# Side-chain swaps in a minibinder against FliW

The target is the bacterial flagellar assembly factor FliW.

Target sequence: MWHQTCRKEPSTEVERRMKIRTRQFGEIEFDEDKVIHFPKGIIGFEDCRRFLVVHDEDYEPFRWLIAVDRQEIGFPVLNPFLAVEDYAQELPNSLVERLFAADELMDLFCVVTLKGEGGRVTINLKSPIVIDYQQKQGEQMVLPSESLPISHPIS

Starting binder sequence: MSEELLERFIDFFEEEFSRGTDARETFSAFRRILAENPDEFDDDDVSELIKAFVRVYVRHLRR

Here is the predicted structure of the unmutated complex.
């Protein structure tokens, strides 16, 4: 439960602050409106439906998705364009148009595995994650190409 | 579409990114050109240009 102890008598509105303890970053505090809702969850974590996107300069260019309700669950994600130059060829044109539309606020990520087979860092190019920060909605999609790898090396 | 026209768009994208223009601003300008010339670009042309835009963007992002 977030900062209920800091609630004031409302005259117009009350900002709700949340605090979670993450494995990766210790304790972090954030506004409830930063929570991204994944109605279908993420593959392997379908019961986790509320996530934070967390940034740490020490882990650039990665971001972290942290499950708000199961704070031990968090994984790094990366913009797949940084891993594969022609990745846009695998995306629907409508998605690319939204990613670069001036009136949209969206990110495209792929899940990274830091301790993959053989200790390699890999990225799942088959199942990217789209986040719409205006609607506060996220979705993991499965791309149709059979040649897209689930464990593409990036190191 | 002709390779000359494609190269002109690629040069435009490269010039804007080298100048530091925001990617969404550059994309918006590209979309306006398409909207102002609806009979000159079919769906395959648009798809090719979108992919070219991202390729140039990613090249500069990785630099």
């Amino acid at each position: 439960m977030w900062h209920q102890t800091c609630r004031k008598e409302p005259s117009t509105e009350v900002e709700r602050r949340m605090k979670i303890r993450t494995r990766q970053f210790g304790e972090i505090e954030f506004d409830e409106d930063k929570v991204i809702h994944f109605p279908k969850g993420i593959i392997g974590f379908e019961d986790c439906r509320r996530f934070l996107v967390v940034h740490d300069e020490d882990y650039e260019p990665f971001r972290w998705l942290i499950a708000v309700d199961r704070q031990e669950i968090g994984f790094p994600v990366l913009n797949p364009f940084l891993a594969v130059e022609d990745y846009a060829q695998e995306l629907p044109n409508s998605l690319v148009e939204r990613l670069f539309a001036a009136d949209e606020l969206m990110d495209l990520f792929c899940v990274v595995t830091l301790k993959g087979e053989g200790g390699r860092v890999t990225i799942n190019l088959k199942s990217p994650i789209v986040i719409d920060y205006q609607q506060k909605q996220g979705e993991q999609m499965v791309l149709p190409s059979e040649s897209l790898p689930i464990s593409h090396p990036i190191s | 579409m002709s390779e000359e026209l494609l190269e002109r768009f690629i040069d435009f994208f490269e010039e804007e990114f080298s100048r530091g223009t925001d990617a969404r601003e550059t994309f918006s300008a590209f979309r306006r050109i398409l909207a102002e010339n609806p009979d000159e670009f079919d769906d395959d042309d648009v798809s090719e240009l979108i992919k070219a835009f991202v390729r140039v963007y990613v090249r500069h992002l990785r630099r």

All structures and binding changes described here are computational predictions, not experimental observations.

## p.Arg59Lys

Problem: Arg59, in the binder's helix 3, forms a salt bridge with target Glu85. Would you expect p.Arg59Lys to destabilise the complex?

Solution: No, predicted stability stays about the same, and the starting design remains the parent sequence. Lysine keeps the charge but makes no lasting target contact, which suggests that this salt bridge contributes little.

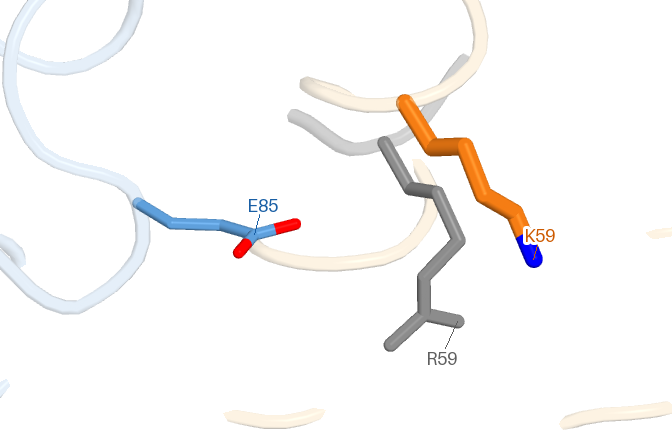
The p.Arg59Lys swap beside target Glu85, with the old side chain in gray, the new one in orange and the target in blue. The close-ups each come from a single predicted structure, whose polar contacts are dashed; the text goes by what most predictions agree on, which may be fewer bonds.

## p.Arg24Lys/p.Asp43Glu

Problem: Binder Arg24, in helix 2, rests against target Phe100, Ala101 and Ala102, while binder Asp43, in helix 3, has no stable target partner. Does p.Arg24Lys/p.Asp43Glu enhance predicted binding?

Solution: Yes, predicted binding improves, and this variant becomes the parent sequence. Lys24 keeps the packing and adds hydrogen bonds to the target backbone at Ala101 and Glu104, and binder Val54 now reaches target Phe100. Glu43 remains unengaged. The lysine's fit against this loop is a plausible cause, but neither swap is tested alone.

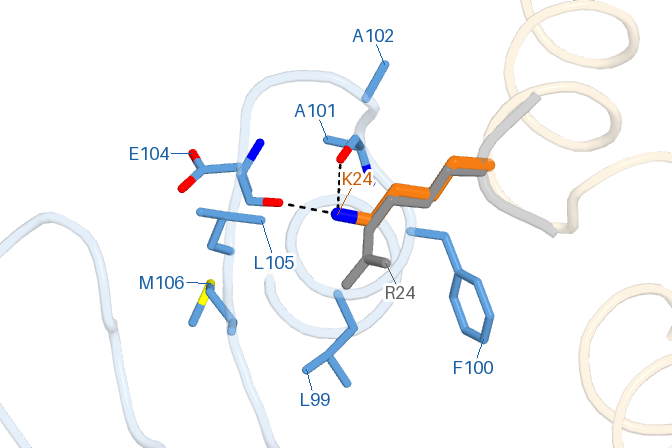
The p.Arg24Lys swap with target residues Leu99 to Met106.

## p.Ser47Lys

Problem: Binder Ser47, in helix 3, hydrogen-bonds to target Asn93. Is p.Ser47Lys predicted to bind worse than the parent sequence?

Solution: Yes, it is predicted to be worse. Lys47 only grazes Asn93, and binder Ile50 loses its own contact with that residue. A long, charged side chain probably fits poorly at such close range.

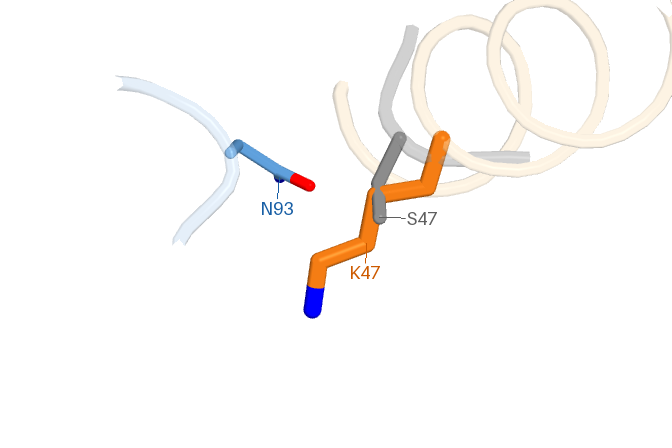
The p.Ser47Lys swap beside target Asn93.

## p.Phe53Trp

Problem: Binder Phe53, in helix 3, lies against target Phe100. Would you expect p.Phe53Trp to destabilise the complex?

Solution: Yes, the complex is predicted to be greatly destabilised. The binder can no longer be placed reliably, so its new contacts are unknown. Tryptophan is also aromatic, but its larger ring system may not fit beside Phe100.

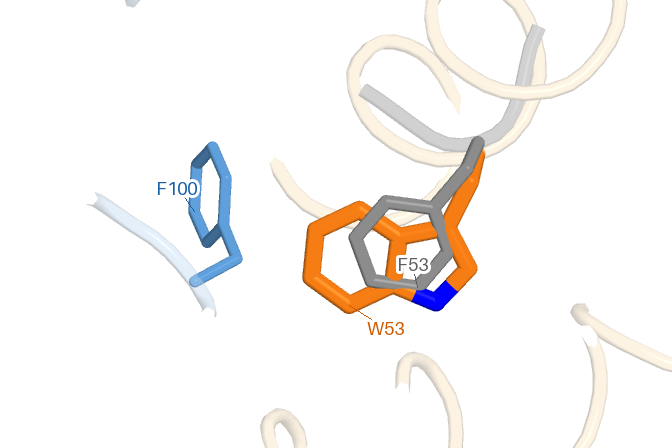
The p.Phe53Trp swap beside target Phe100.

## p.Lys24Ile/p.Arg59Met

Problem: Binder Lys24 packs along target Phe100 to Ala102 and bonds to the backbone of Ala101 and Glu104. Binder Arg59 pairs with target Glu85. Does p.Lys24Ile/p.Arg59Met enhance modelled binding?

Solution: No, modelled binding falls sharply, and no trustworthy arrangement emerges. Neither hydrophobic side chain can reproduce the old polar interactions. Since losing the Arg59 salt bridge is tolerated in p.Arg59Lys, position 24 is the likelier cause, though this pair cannot establish that.

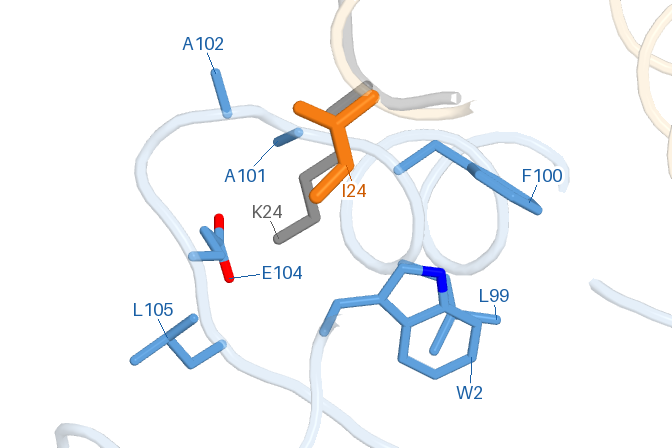
The p.Lys24Ile swap with target residues including Phe100, Ala101, Ala102 and Glu104.

## p.Arg62Gln

Problem: Binder Arg62, near the end of helix 3, hydrogen-bonds to the backbone of target Leu82. Is p.Arg62Gln expected to bind worse than the parent sequence?

Solution: No, the predictions are comparable, and the parent sequence stays. Gln62 only brushes Leu82, so neither the hydrogen bond nor the charge appears essential here.

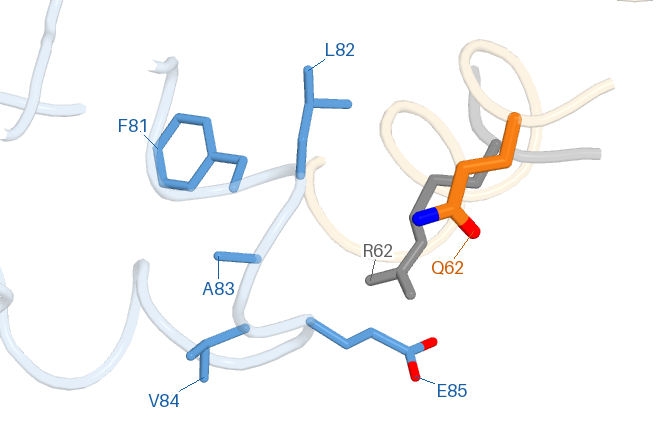
The p.Arg62Gln swap with target residues Phe81 to Glu85.

## p.Phe27Lys

Problem: Binder Phe27, in helix 2, presses against target Glu97 and Phe100. Would you expect p.Phe27Lys to destabilise the complex?

Solution: Yes, a large loss of stability is predicted. Lys27 touches target Phe100, bonds to its backbone and forms a salt bridge with target Asp103. The interface also shifts: binder Phe30 and Arg31 gain contacts with Phe100, while binder Ala23 and Lys24 lose theirs. The new polar interactions apparently cannot replace the aromatic packing.

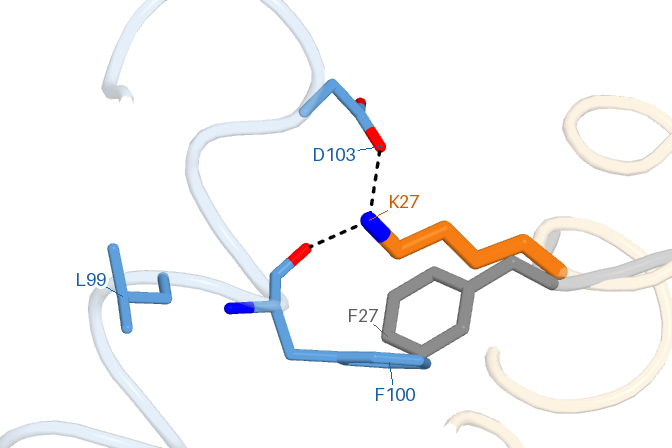
The p.Phe27Lys swap with target Leu99, Phe100 and Asp103, the old binder overlaid on the new pose.

## p.Tyr57Val

Problem: Binder Tyr57, in helix 3, also leans on target Phe100. Does p.Tyr57Val enhance predicted binding?

Solution: No, it greatly reduces predicted binding and leaves the binder's placement uncertain. Valine is probably too short to cover Phe100, and its branched side chain is also less suited to a helix.

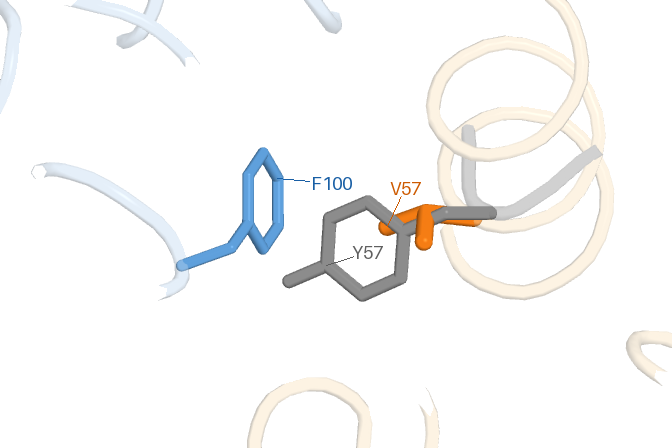
The p.Tyr57Val swap beside target Phe100.

## p.Ser47Thr

Problem: Binder Ser47 makes a hydrogen bond to target Asn93. Is p.Ser47Thr predicted to bind worse than the parent sequence?

Solution: Yes, the prediction is worse. Thr47 keeps the hydrogen bond, but farther along helix 3, Arg55 stops packing against target Glu85 and Arg59 loses its salt bridge. With lysine also unfavorable, small size may matter more here than the bond alone.

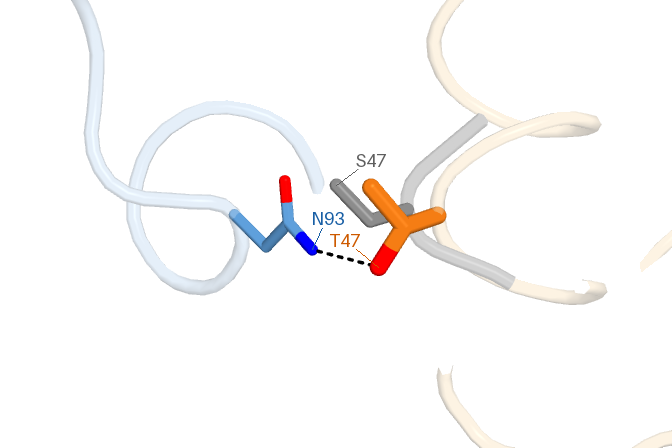
The p.Ser47Thr swap beside target Asn93.

## p.Ala23Ser/p.Arg31Glu

Problem: In the binder's helix 2, Ala23 touches target Phe100 and Arg31 forms a salt bridge with target Glu97. Would you expect p.Ala23Ser/p.Arg31Glu to destabilise the complex?

Solution: Yes, the modelled complex is less stable. Ser23 still touches Phe100, but Glu31 puts a negative charge near Glu97. Repulsion is the likely explanation, although a cost from the serine cannot be excluded.

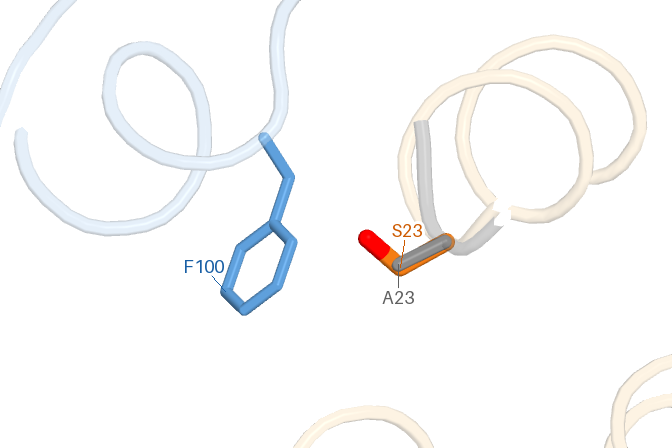
The p.Ala23Ser swap beside target Phe100.

## p.Ser28Gln

Problem: Binder Ser28, in helix 2, makes only glancing contact with target Ala102. Does p.Ser28Gln enhance computed binding?

Solution: No, it reduces computed binding. Gln28 touches Ala102 just as lightly, so the contacts do not explain the loss.

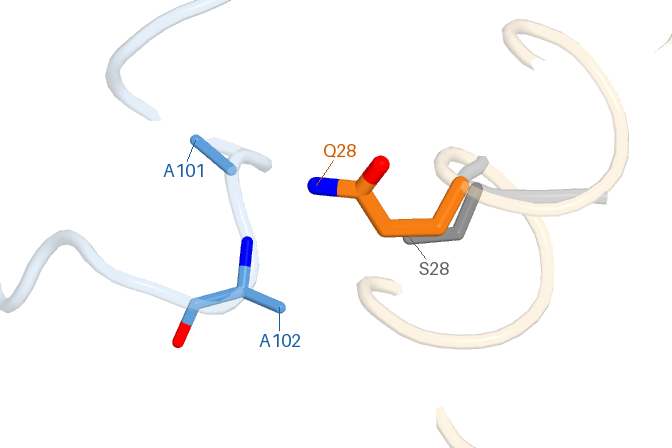
The p.Ser28Gln swap with target Ala101 and Ala102.

## p.Phe27His/p.Lys51Val

Problem: Binder Phe27 sits against target Glu97 and Phe100, and binder Lys51, in helix 3, against target Gln89. Is p.Phe27His/p.Lys51Val expected to bind worse than the parent sequence?

Solution: Yes, it is predicted to be far worse, with no dependable bound structure. Histidine is smaller and more polar than phenylalanine, so the result agrees with p.Phe27Lys in suggesting a need for a hydrophobic ring. The valine may also contribute.

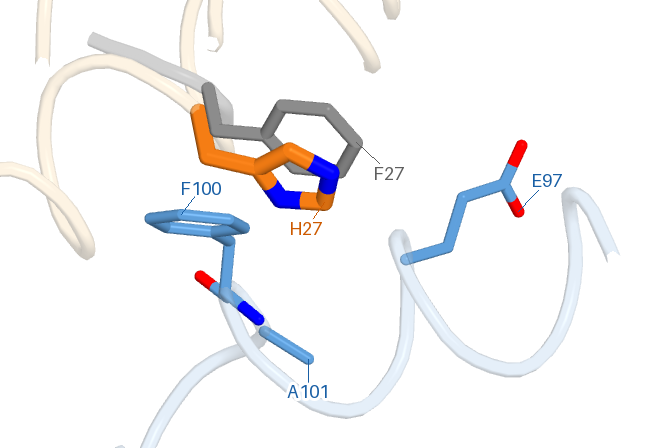
The p.Phe27His swap with target Glu97, Phe100 and Ala101.

## p.Ile50Ala

Problem: Binder Ile50, in helix 3, nestles against target Asn93, Val96 and Glu97. Would you expect p.Ile50Ala to destabilise the complex?

Solution: Yes, predicted stability drops steeply, and the binder has no well-defined position. Alanine probably leaves a gap against this target helix.

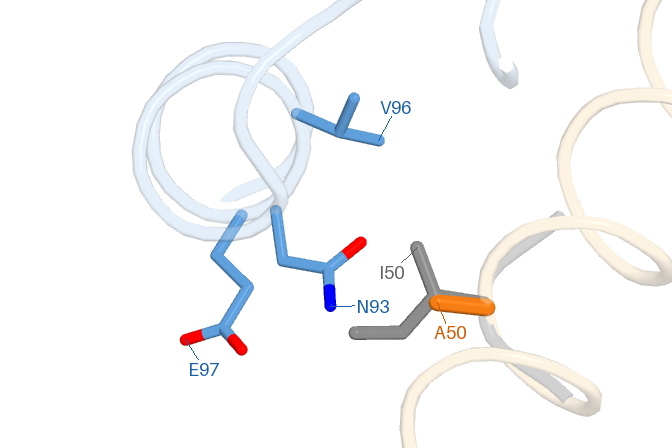
The p.Ile50Ala swap with target Asn93, Val96 and Glu97, the variant overlaid on the earlier design's pose.

## p.Arg31Lys

Problem: Binder Arg31 pairs its positive charge with target Glu97. Does p.Arg31Lys enhance predicted binding?

Solution: No, predicted binding is essentially unaltered, and the swap is not kept. Lys31 preserves the salt bridge, so either basic side chain seems adequate.

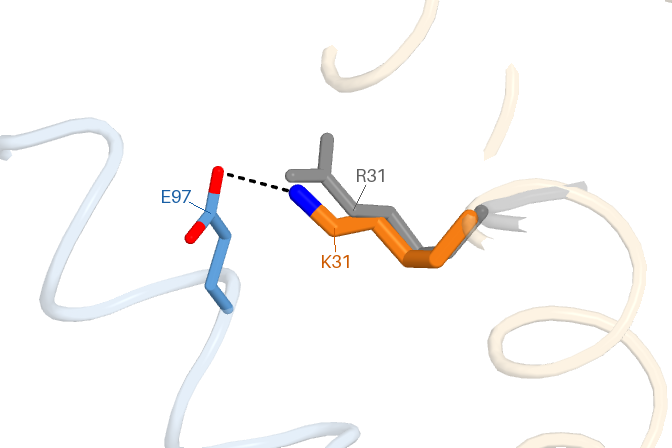
The p.Arg31Lys swap beside target Glu97.

## p.Arg31Tyr

Problem: The parent sequence still has Arg31 bridging to target Glu97. Is p.Arg31Tyr predicted to bind worse?

Solution: No, the two are comparable in the model, and arginine stays. Tyr31 packs against Glu97 and hydrogen-bonds to it, while binder Val54 loses contact with target Phe100. A neutral hydrogen-bond donor can apparently stand in for the charge.

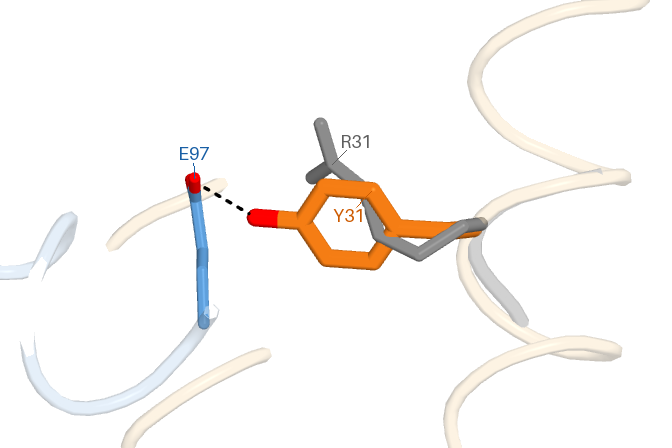
The p.Arg31Tyr swap beside target Glu97.

## p.Ile50Tyr

Problem: Binder Ile50 contacts Asn93, Val96 and Glu97 on one face of a target helix. Would you expect p.Ile50Tyr to destabilise the complex?

Solution: No, the complex is predicted to be stabilised, and this variant becomes the parent sequence. Tyr50 keeps those contacts and adds a hydrogen bond to Glu97. Binder Arg31 gains packing against Glu97, as does binder Lys51 against target Asp86, while binder Ala23 and Leu61 let go of target Phe100 and Leu82, respectively. Together with the alanine result, this suggests that the site needs bulk and rewards a polar tip.

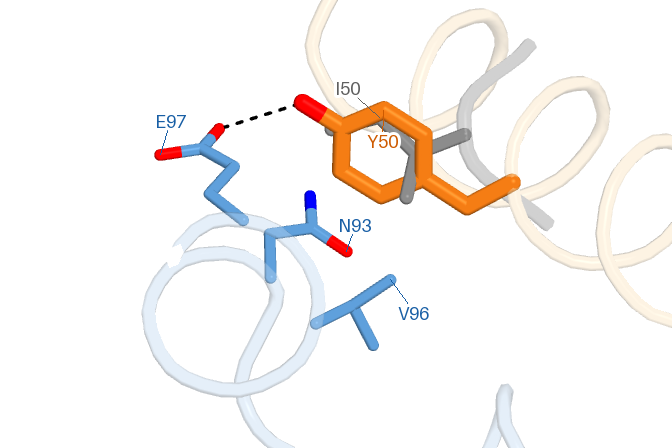
The p.Ile50Tyr swap with target Asn93, Val96 and Glu97.

## p.Lys51Thr

Problem: Binder Lys51 now lies against target Asp86. Does p.Lys51Thr enhance modelled binding?

Solution: Yes, it enhances modelled binding and joins the parent sequence. Thr51 touches target Asp86 and Gln89 and hydrogen-bonds to the Gln89 backbone. Binder Glu43 also gains a backbone hydrogen bond to target Asn93. A short side chain bearing a hydroxyl may seat helix 3 better than a flexible lysine does.

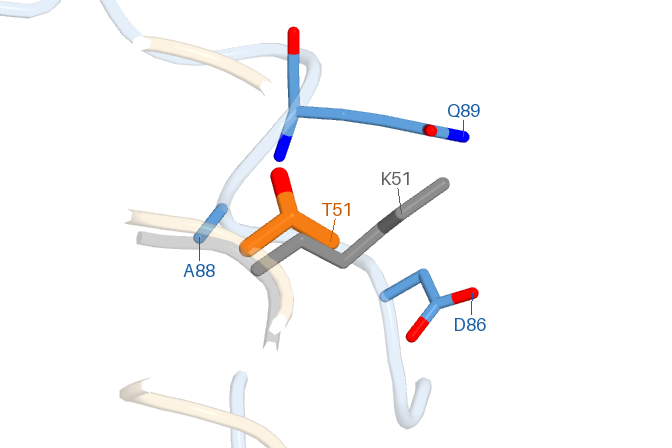
The p.Lys51Thr swap with target Asp86, Ala88 and Gln89.

## p.Arg55Asp/p.Tyr57Phe

Problem: In the binder's helix 3, Arg55 forms salt bridges with target Glu85 and Asp86, and Tyr57 rests on target Phe100. Is p.Arg55Asp/p.Tyr57Phe expected to bind worse than the parent sequence?

Solution: Yes, predicted binding is worse. Phe57 still meets Phe100, but Asp55 loses the salt bridges and only skims target Ala88. Among other shifts, binder Lys24 loses its bond to target Ala101, and binder Ser47 bonds to target Asn93 as Glu43 loses its backbone bond there. Placing an acid near an acidic loop is the likelier cause, though the swaps are not separated.

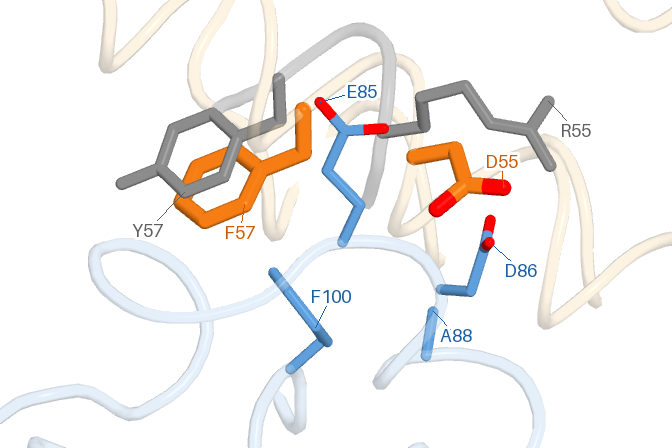
The p.Arg55Asp/p.Tyr57Phe swaps with target Glu85, Asp86, Ala88 and Phe100.

## p.Glu25Val/p.Arg62Lys

Problem: Binder Glu25, in helix 2, makes no persistent target contact, and binder Arg62 bonds to the backbone of target Leu82. Would you expect p.Glu25Val/p.Arg62Lys to destabilise the complex?

Solution: No, predicted stability is about the same, and the parent sequence stands. Val25 stays unengaged, while Lys62 keeps the bond and packs against Leu82. Both positions appear peripheral.

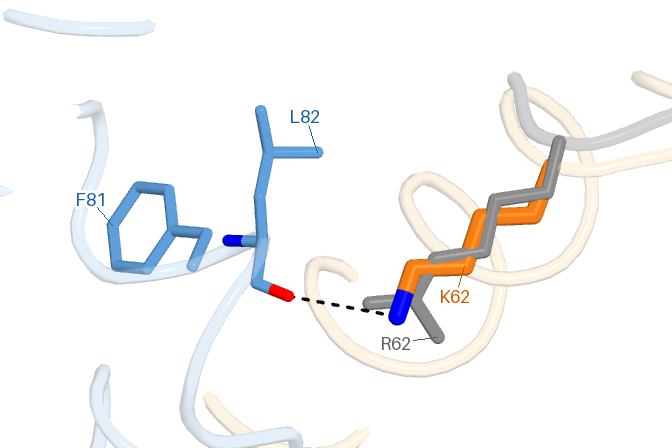
The p.Arg62Lys swap with target Phe81 and Leu82.

## p.Arg24Lys/p.Asp43Glu/p.Ile50Tyr/p.Lys51Thr

These retained swaps give the best design overall, which has a confidently modelled interface and is predicted to bind far better than the starting binder.

Final sequence: MSEELLERFIDFFEEEFSRGTDAKETFSAFRRILAENPDEFDEDDVSELYTAFVRVYVRHLRR

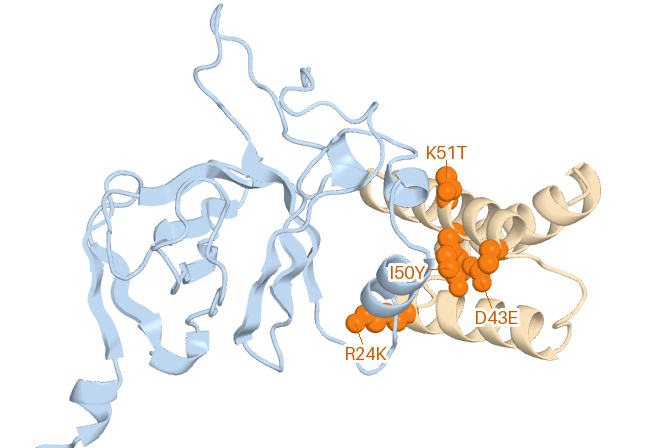
The whole final complex, with the target in pale blue, the binder in pale orange and side chains that differ from the start as orange spheres.

## What FliW wants from a binder

The predictions favor aromatic packing around target Phe100, supplied by binder Phe27, Phe53 and Tyr57. They also favor a large residue at binder position 50, where tyrosine covers target Asn93, Val96 and Glu97 and adds a hydrogen bond.

Around this core, the favored designs hydrogen-bond to the target backbone through Lys24 and Thr51. They meet target Glu85 and Asp86 with Arg55, and target Glu97 with arginine, lysine or tyrosine at position 31. The evidence for positions 24 and 55 comes only from paired swaps. Binder positions 59 and 62 appear more forgiving.

The predictions argue against polar replacements for binder Phe27, a larger ring at 53, small side chains at 50 or 57, larger ones at 28 or 47, and probably acids at 31 or 55, where they would face the target's own negative charges.